The target, a 2'-5' RNA ligase from Halobacteroidaceae: MEADLSNELFIVLTLPQKDLSAALKIQELISKEYNLYPHNNYPELHITLNRINKKEITTGKKILNEIATDINKVNINITNLECLMTKESFIVLEVKETETLTKLANKLHSKLTQAGISSINNYNNWKFHITLISNFLTANPIPQPELKKLCLNLDGLGQPISTSAKAIEIWRPTLDSDKKVITSIKL

The starting design, a minibinder of 69 residues: SQLSPEEQEERIKEGEEILKEMKGKSREEMKKILKDNKDKIKEMGKQNNPELRTLYAIFVVIAILLFSS

The predicted pose of the binder on its target:
Amino acid sequence: MEADLSNELFIVLTLPQKDLSAALKIQELISKEYNLYPHNNYPELHITLNRINKKEITTGKKILNEIATDINKVNINITNLECLMTKESFIVLEVKETETLTKLANKLHSKLTQAGISSINNYNNWKFHITLISNFLTANPIPQPELKKLCLNLDGLGQPISTSAKAIEIWRPTLDSDKKVITSIKL
Amino acid sequence: SQLSPEEQEERIKEGEEILKEMKGKSREEMKKILKDNKDKIKEMGKQNNPELRTLYAIFVVIAILLFSS
Repeated sequence: MEADLSNELFIVLTLPQKDLSAALKIQELISKEYNLYPHNNYPELHITLNRINKKEITTGKKILNEIATDINKVNINITNLECLMTKESFIVLEVKETETLTKLANKLHSKLTQAGISSINNYNNWKFHITLISNFLTANPIPQPELKKLCLNLDGLGQPISTSAKAIEIWRPTLDSDKKVITSIKL
Repeated sequence: SQLSPEEQEERIKEGEEILKEMKGKSREEMKKILKDNKDKIKEMGKQNNPELRTLYAIFVVIAILLFSS
């Protein structure tokens, strides 16, 4: 799940904020307690479907437009908070696969792979999630002992949420709202 | 106001015991534990000590999850 922030773009699903109110309150609480985003510019909650090299913007846009013509409603089932412990700990919302999510993700990956531009190897093991808290793009990273303690004590908490994706977008890895969204296609 | 370092350590131990008490409890039991310890939890959030602020954050997230539906 490690991205190369200087060279990669993210292809994401966005979500209706009205369906994520508890998660947004948690993001705000923790972000304020640790002063993660001093300008209150919290990262938008999203599901990453794939990554591409930044030099492939034109091809990425073309593929998204091709896929968007056939996309129906994409169902998103969120189960609970989860602690992902890789090199650093991430507090995420676990996303269960649905037929529509899997179909979209596999079609996207197939087209990106045929064009030779996907940055993800072994996509069969790709796990969908919504990052809620991490040190990604923070002004004041949470020290690992504290982040691990938060993460482990919150693992498994929360109630299931059913929603559907709002849009498929290509993003730069930035908090600058003027530069983040390269393309957006409503679903 | 800030507690002495010794008092802060005592509050850390108390916070850890509250977490331990909540482990494995039902939704309603956890709500009661949080309500019974509300003043202690609020005091944690006033301290500059990183461990107390982390405990505070944990308790408030749990409260959001328990009371927001």

The site lay mainly on two helical stretches of the target and a neighboring loop. Target residues I26, L29, I30, L150, L154 and L157 formed a hydrophobic patch, bordered by K25, E33, Y34, E146, K149 and N153. All structures and outcomes described here were computed, not measured.

The binder covered this patch with its third helix, using T54, Y56, I58, V60, V61, I62, I64 and L65. Salt bridges joined binder R53 to target E33 and binder E16 to target K149, while binder T54 made a hydrogen bond to target Y34. Each new design was made from the running best, initially the starting sequence, and compared with it.

The first design carried L55Y, in the third helix, and was predicted to bind about as well as the start. The leucine had only grazed target K149, whereas the tyrosine lay against it and formed a hydrogen bond. Meanwhile, binder E16 lost its salt bridge to that same lysine, so one interaction may simply have replaced another. The mutation was not kept.

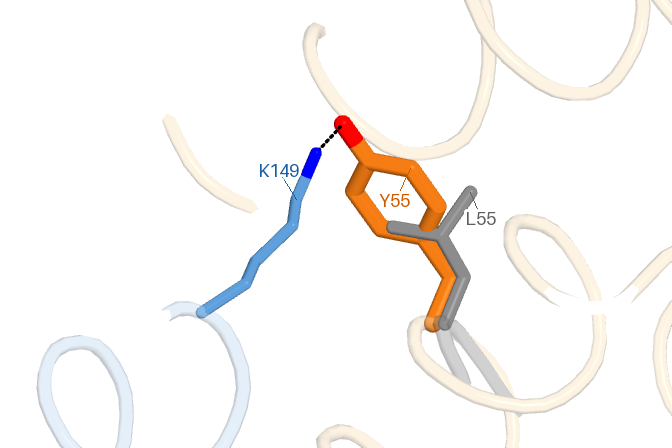
L55Y beside target K149, with the old side chain in gray, the new one in orange and the target in blue. These views use one predicted model apiece and draw its polar contacts as dashes; a bond that most other predictions lack is treated as absent in the text.

R53D, also in the third helix, had a strongly negative predicted effect. The arginine had been paired with target E33, and with aspartate in its place the binder could not be positioned reliably. A short, negative side chain facing a glutamate probably turned attraction into repulsion.

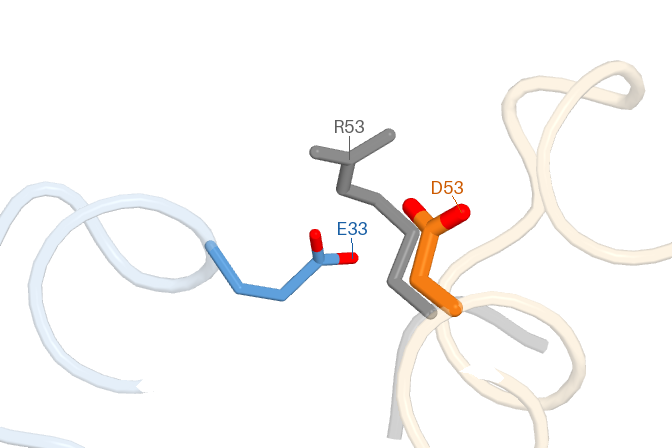
R53D on the binder, shown with target E33.

E51Q left predicted binding essentially unchanged. Neither glutamate nor glutamine at this early position in the third helix made lasting contact with the target, although the adjacent binder P50 came to rest against target E146. The charge here seemed to matter little, and the starting design remained the running best.

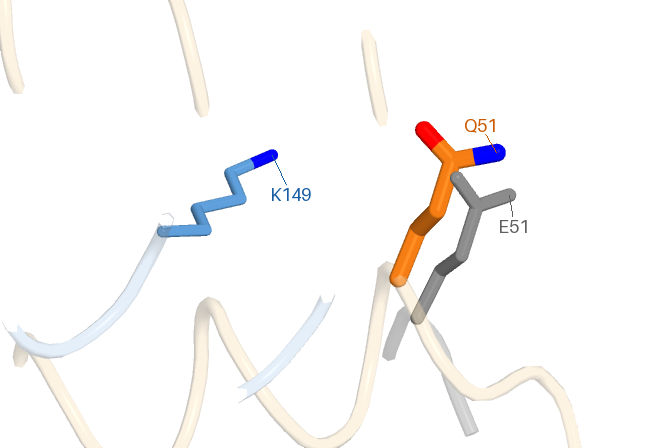
E51Q on the binder, shown with target K149.

In the first helix, E16K was predicted to destabilize the complex severely. The glutamate had formed a salt bridge with target K149, and the lysine variant had no dependable binding geometry. Losing that bridge seems an incomplete explanation, since L55Y had lost it at no net cost. Placing a positive charge near the target's lysine likely added a penalty of its own.

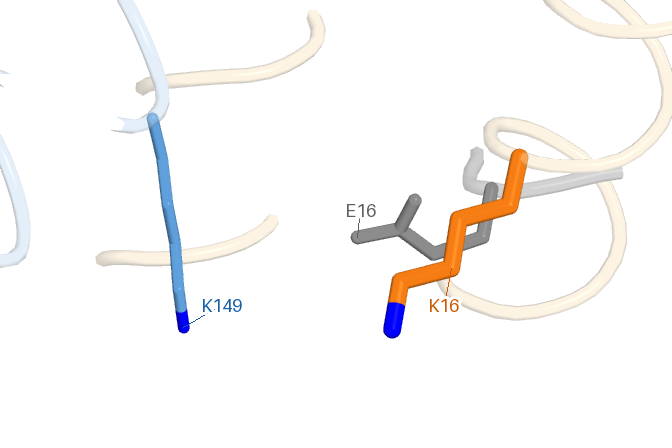
The E16K mutation and target K149.

The design with I58H was predicted to bind worse. In the middle of the third helix, the isoleucine had nestled against target K149, L150 and N153. The placement of the variant was uncertain, leaving no new contacts to interpret, but a flat, polar histidine ring plausibly fitted this spot less well than a branched hydrocarbon.

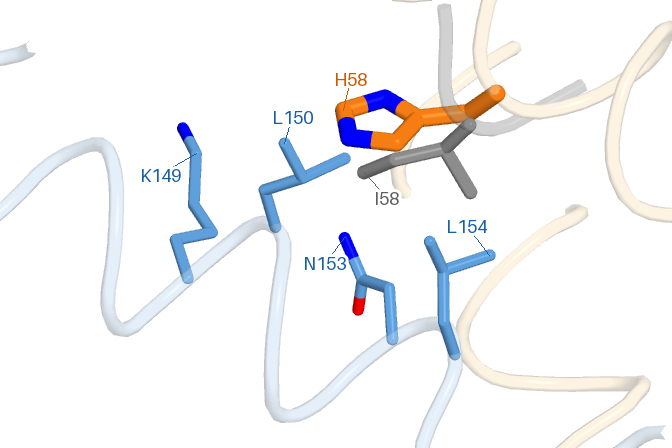
I58H among target K149, L150, N153 and L154.

For V61D, a turn further along that helix, the predicted effect was strongly negative. The valine had sat against target I26, I30 and L154, in the heart of the hydrophobic patch, and no trustworthy arrangement emerged for the aspartate variant. Burying a carboxylate strips away its water, a cost these nonpolar neighbors were unlikely to repay.

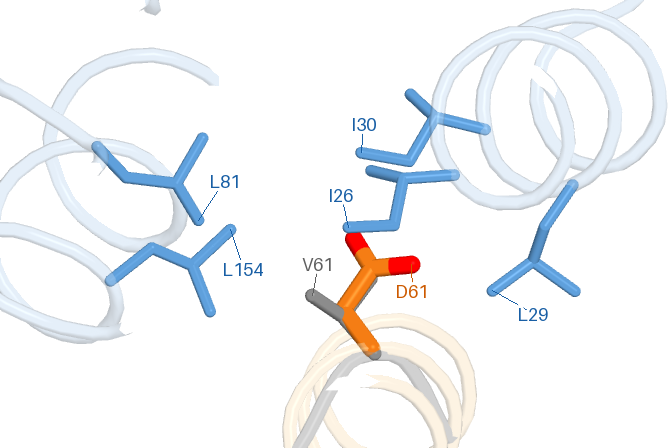
V61D laid onto the earlier design's pose, with target I26, L29, I30, L81 and L154.

I62L, at the next position, was predicted to destabilize the complex. Both isoleucine and leucine touched target L157, so the contacts did not explain the loss. The two side chains differ only in where they branch, a reminder that even a conservative swap can matter.

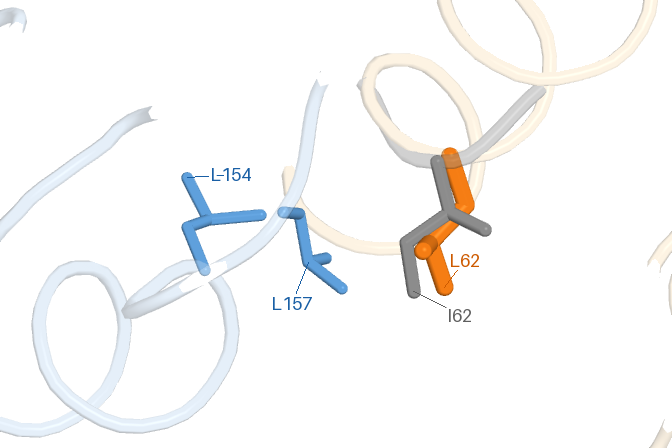
I62L next to target L154 and L157.

L19H, in the first helix, had a neutral predicted effect. The histidine made fuller contact with target N153, which the leucine had only brushed. Binder R53 traded its salt bridge with target E33 for one with E146, while leaning on target E33 and Y34. The bridge from binder E16 to target K149 and the hydrogen bond from binder T54 to target Y34 both disappeared. Gains and losses apparently balanced, and the mutation was not carried forward.

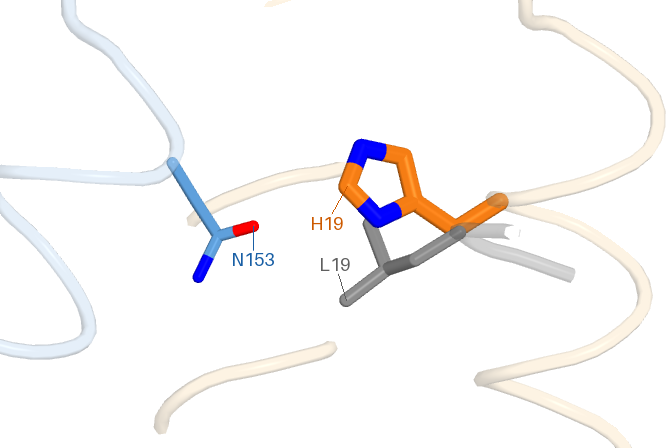
L19H on the binder, shown with target N153.

With I64M, toward the end of the third helix, the design was predicted to bind worse. Methionine preserved the isoleucine's contacts with target K25 and I26 and reached L29 as well, so lost contacts were not the explanation. One possibility is that its flexible chain cost more to hold in place than the extra contact returned.

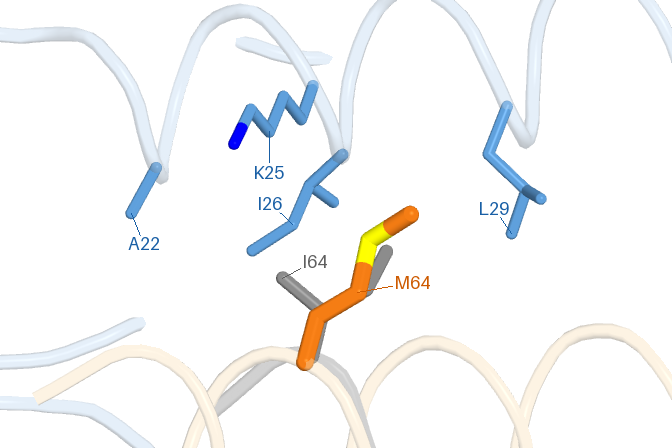
I64M with target A22, K25, I26 and L29.

R53Y was predicted to destabilize the complex greatly. Tyrosine could not reproduce the arginine's salt bridge to target E33, and the binder's position became uncertain. A neutral aromatic residue had now fared as poorly as an acidic one, suggesting that the positive charge and reach of arginine were valuable in themselves.

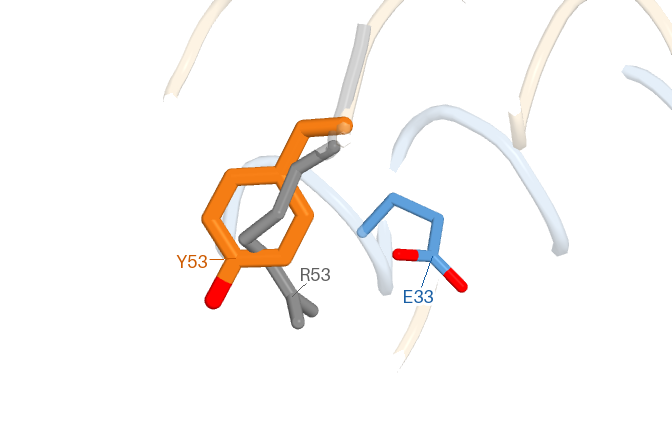
The R53Y mutation and target E33.

The V61E design was predicted to bind far worse. As with aspartate, replacing the valine that faced target I26, I30 and L154 left no reliable model of the complex. Glutamate's extra length presumably did not carry its charge clear of the hydrophobic patch. The starting design was still the running best.

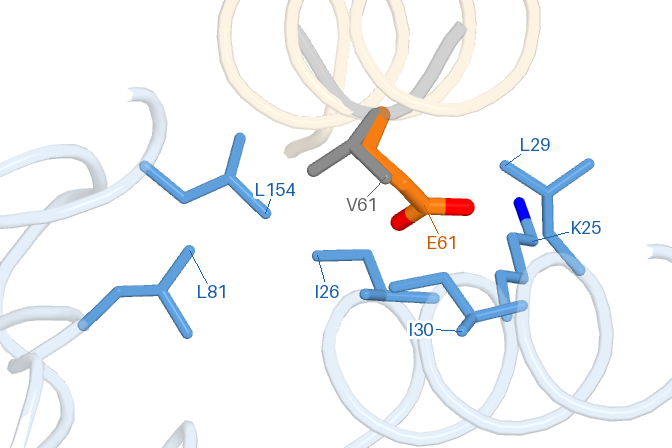
V61E laid onto the earlier design's pose, with target K25, I26, L29, I30, L81 and L154.

At the same position, V61I had a strongly positive predicted effect. Isoleucine retained the contacts with target I26, I30 and L154 and extended to L29. Elsewhere, binder R53 moved its salt bridge from target E33 to E146 and settled against target Y34. Isoleucine is branched like valine but one carbon larger, and it probably filled the hydrophobic space more completely. That reading also fits the poor results for both acidic residues here. This design became the running best.

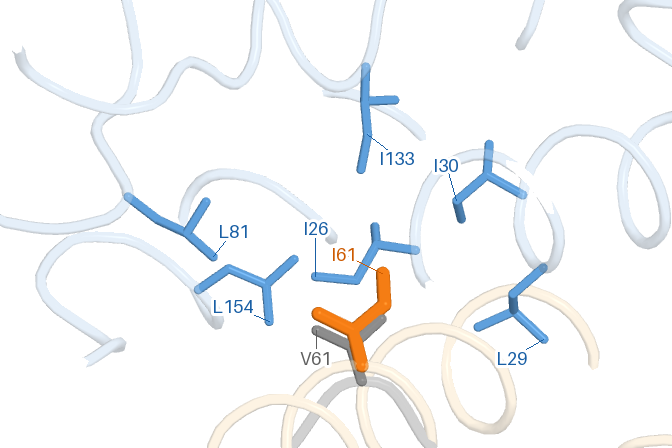
V61I among target I26, L29, I30, L81, I133 and L154.

A57L, added on top of V61I, was predicted to stabilize the complex. The alanine, one helical turn from binder I61, had made only glancing contact with target L29, I30, Y34 and L150. Leucine pressed against target L29, I30, E33 and L150, likely occupying room that a methyl group had left empty. Binder R53 returned to its salt bridge with target E33, leaving E146 and Y34, and binder T54 lost its hydrogen bond to target Y34. The added packing appeared to outweigh those losses, and A57L+V61I became the running best.

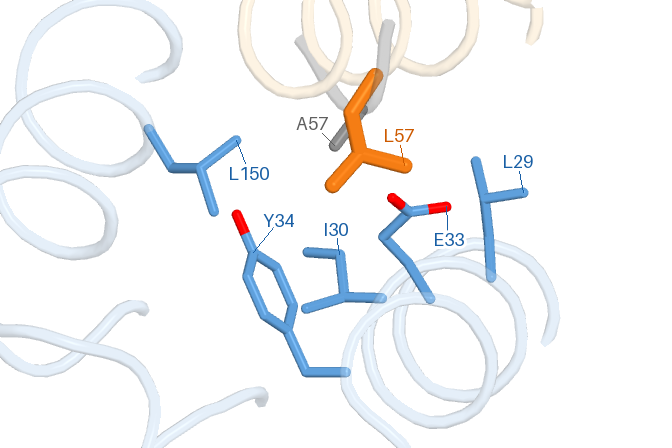
A57L among target L29, I30, E33, Y34 and L150.

P5E made no appreciable difference to predicted binding. This position lay near the beginning of the first helix, where neither proline nor glutamate engaged the target. Its distance from the interface probably accounted for the result, and the proline stayed.

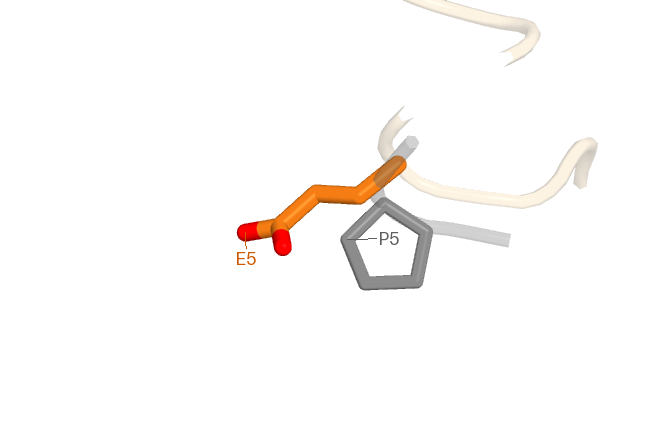
P5E on the binder, with no target residue close enough to be drawn.

S68F, in the binder's C-terminal loop, was predicted to bind about as well as the running best. The serine had no persistent partner, while phenylalanine rested on target S21 and A22. Contact made from a potentially mobile tail at the edge of the site may have been worth little. The mutation was not kept.

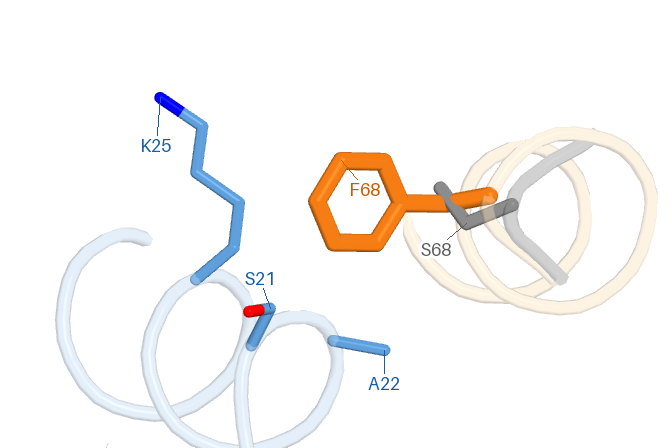
S68F beside target S21, A22 and K25.

The predicted effect of I58F was strongly negative. Isoleucine had contacted target K149, L150 and N153, whereas phenylalanine met L150, N153 and L154. Binder T54 came away from target K149 and L150, and binder E16 lost its salt bridge to target K149. New hydrogen bonds from binder R27 and S69 to target Q159 did not make up the difference. The bulky ring may have shifted the binder on the site, and together with I58H this suggested that the position suited a branched aliphatic side chain better than a ring.

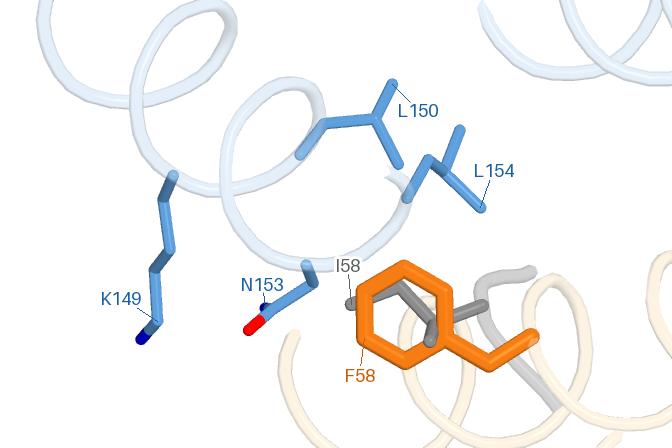
I58F among target K149, L150, N153 and L154.

The best design overall was A57L+V61I, which had a confidently modelled interface and was predicted to bind far better than the start.

Its sequence: SQLSPEEQEERIKEGEEILKEMKGKSREEMKKILKDNKDKIKEMGKQNNPELRTLYLIFVIIAILLFSS

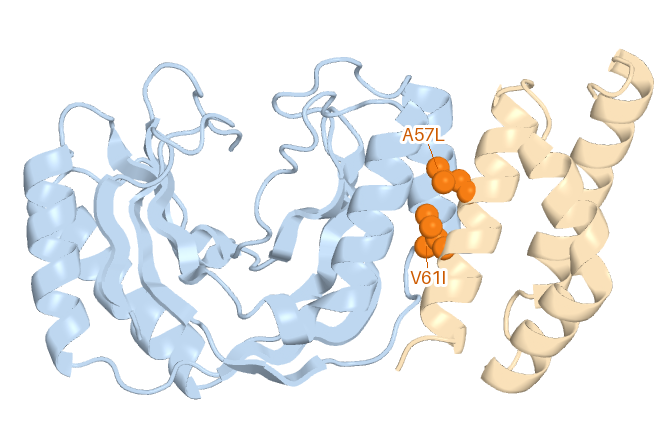
The whole final complex, with the target in pale blue, the binder in pale orange and the side chains of A57L+V61I as orange spheres.

Against this target, the predictions favored a helix with a closely fitted face of branched aliphatic side chains. At its center, binder I61 met target I26, I30 and L154, and binder L57 spanned from target L29 and I30 to L150. Both gains came from enlarging a small nonpolar residue that already pointed at the patch. Isoleucine was preferred over the alternatives tried at binder positions 58, 62 and 64, which in the final design faced target L150, L157 and I26, respectively. Binder T54, V60 and L65 extended the contact surface, as did R27 against target Q159, though none of these was varied.

At the rim, the predictions favored complementary charges: arginine at binder position 53, within reach of target E33 or E146, and glutamate over lysine at position 16, near target K149. They argued against reversing either charge, and against tyrosine at binder position 53, acids at 61, rings at 58, leucine at 62 and methionine at 64. The mutations at binder positions 5, 19, 51, 55 and 68 changed little, even when they added contacts. Predicted binding benefited most from filling the hydrophobic center snugly while keeping the charges around it matched.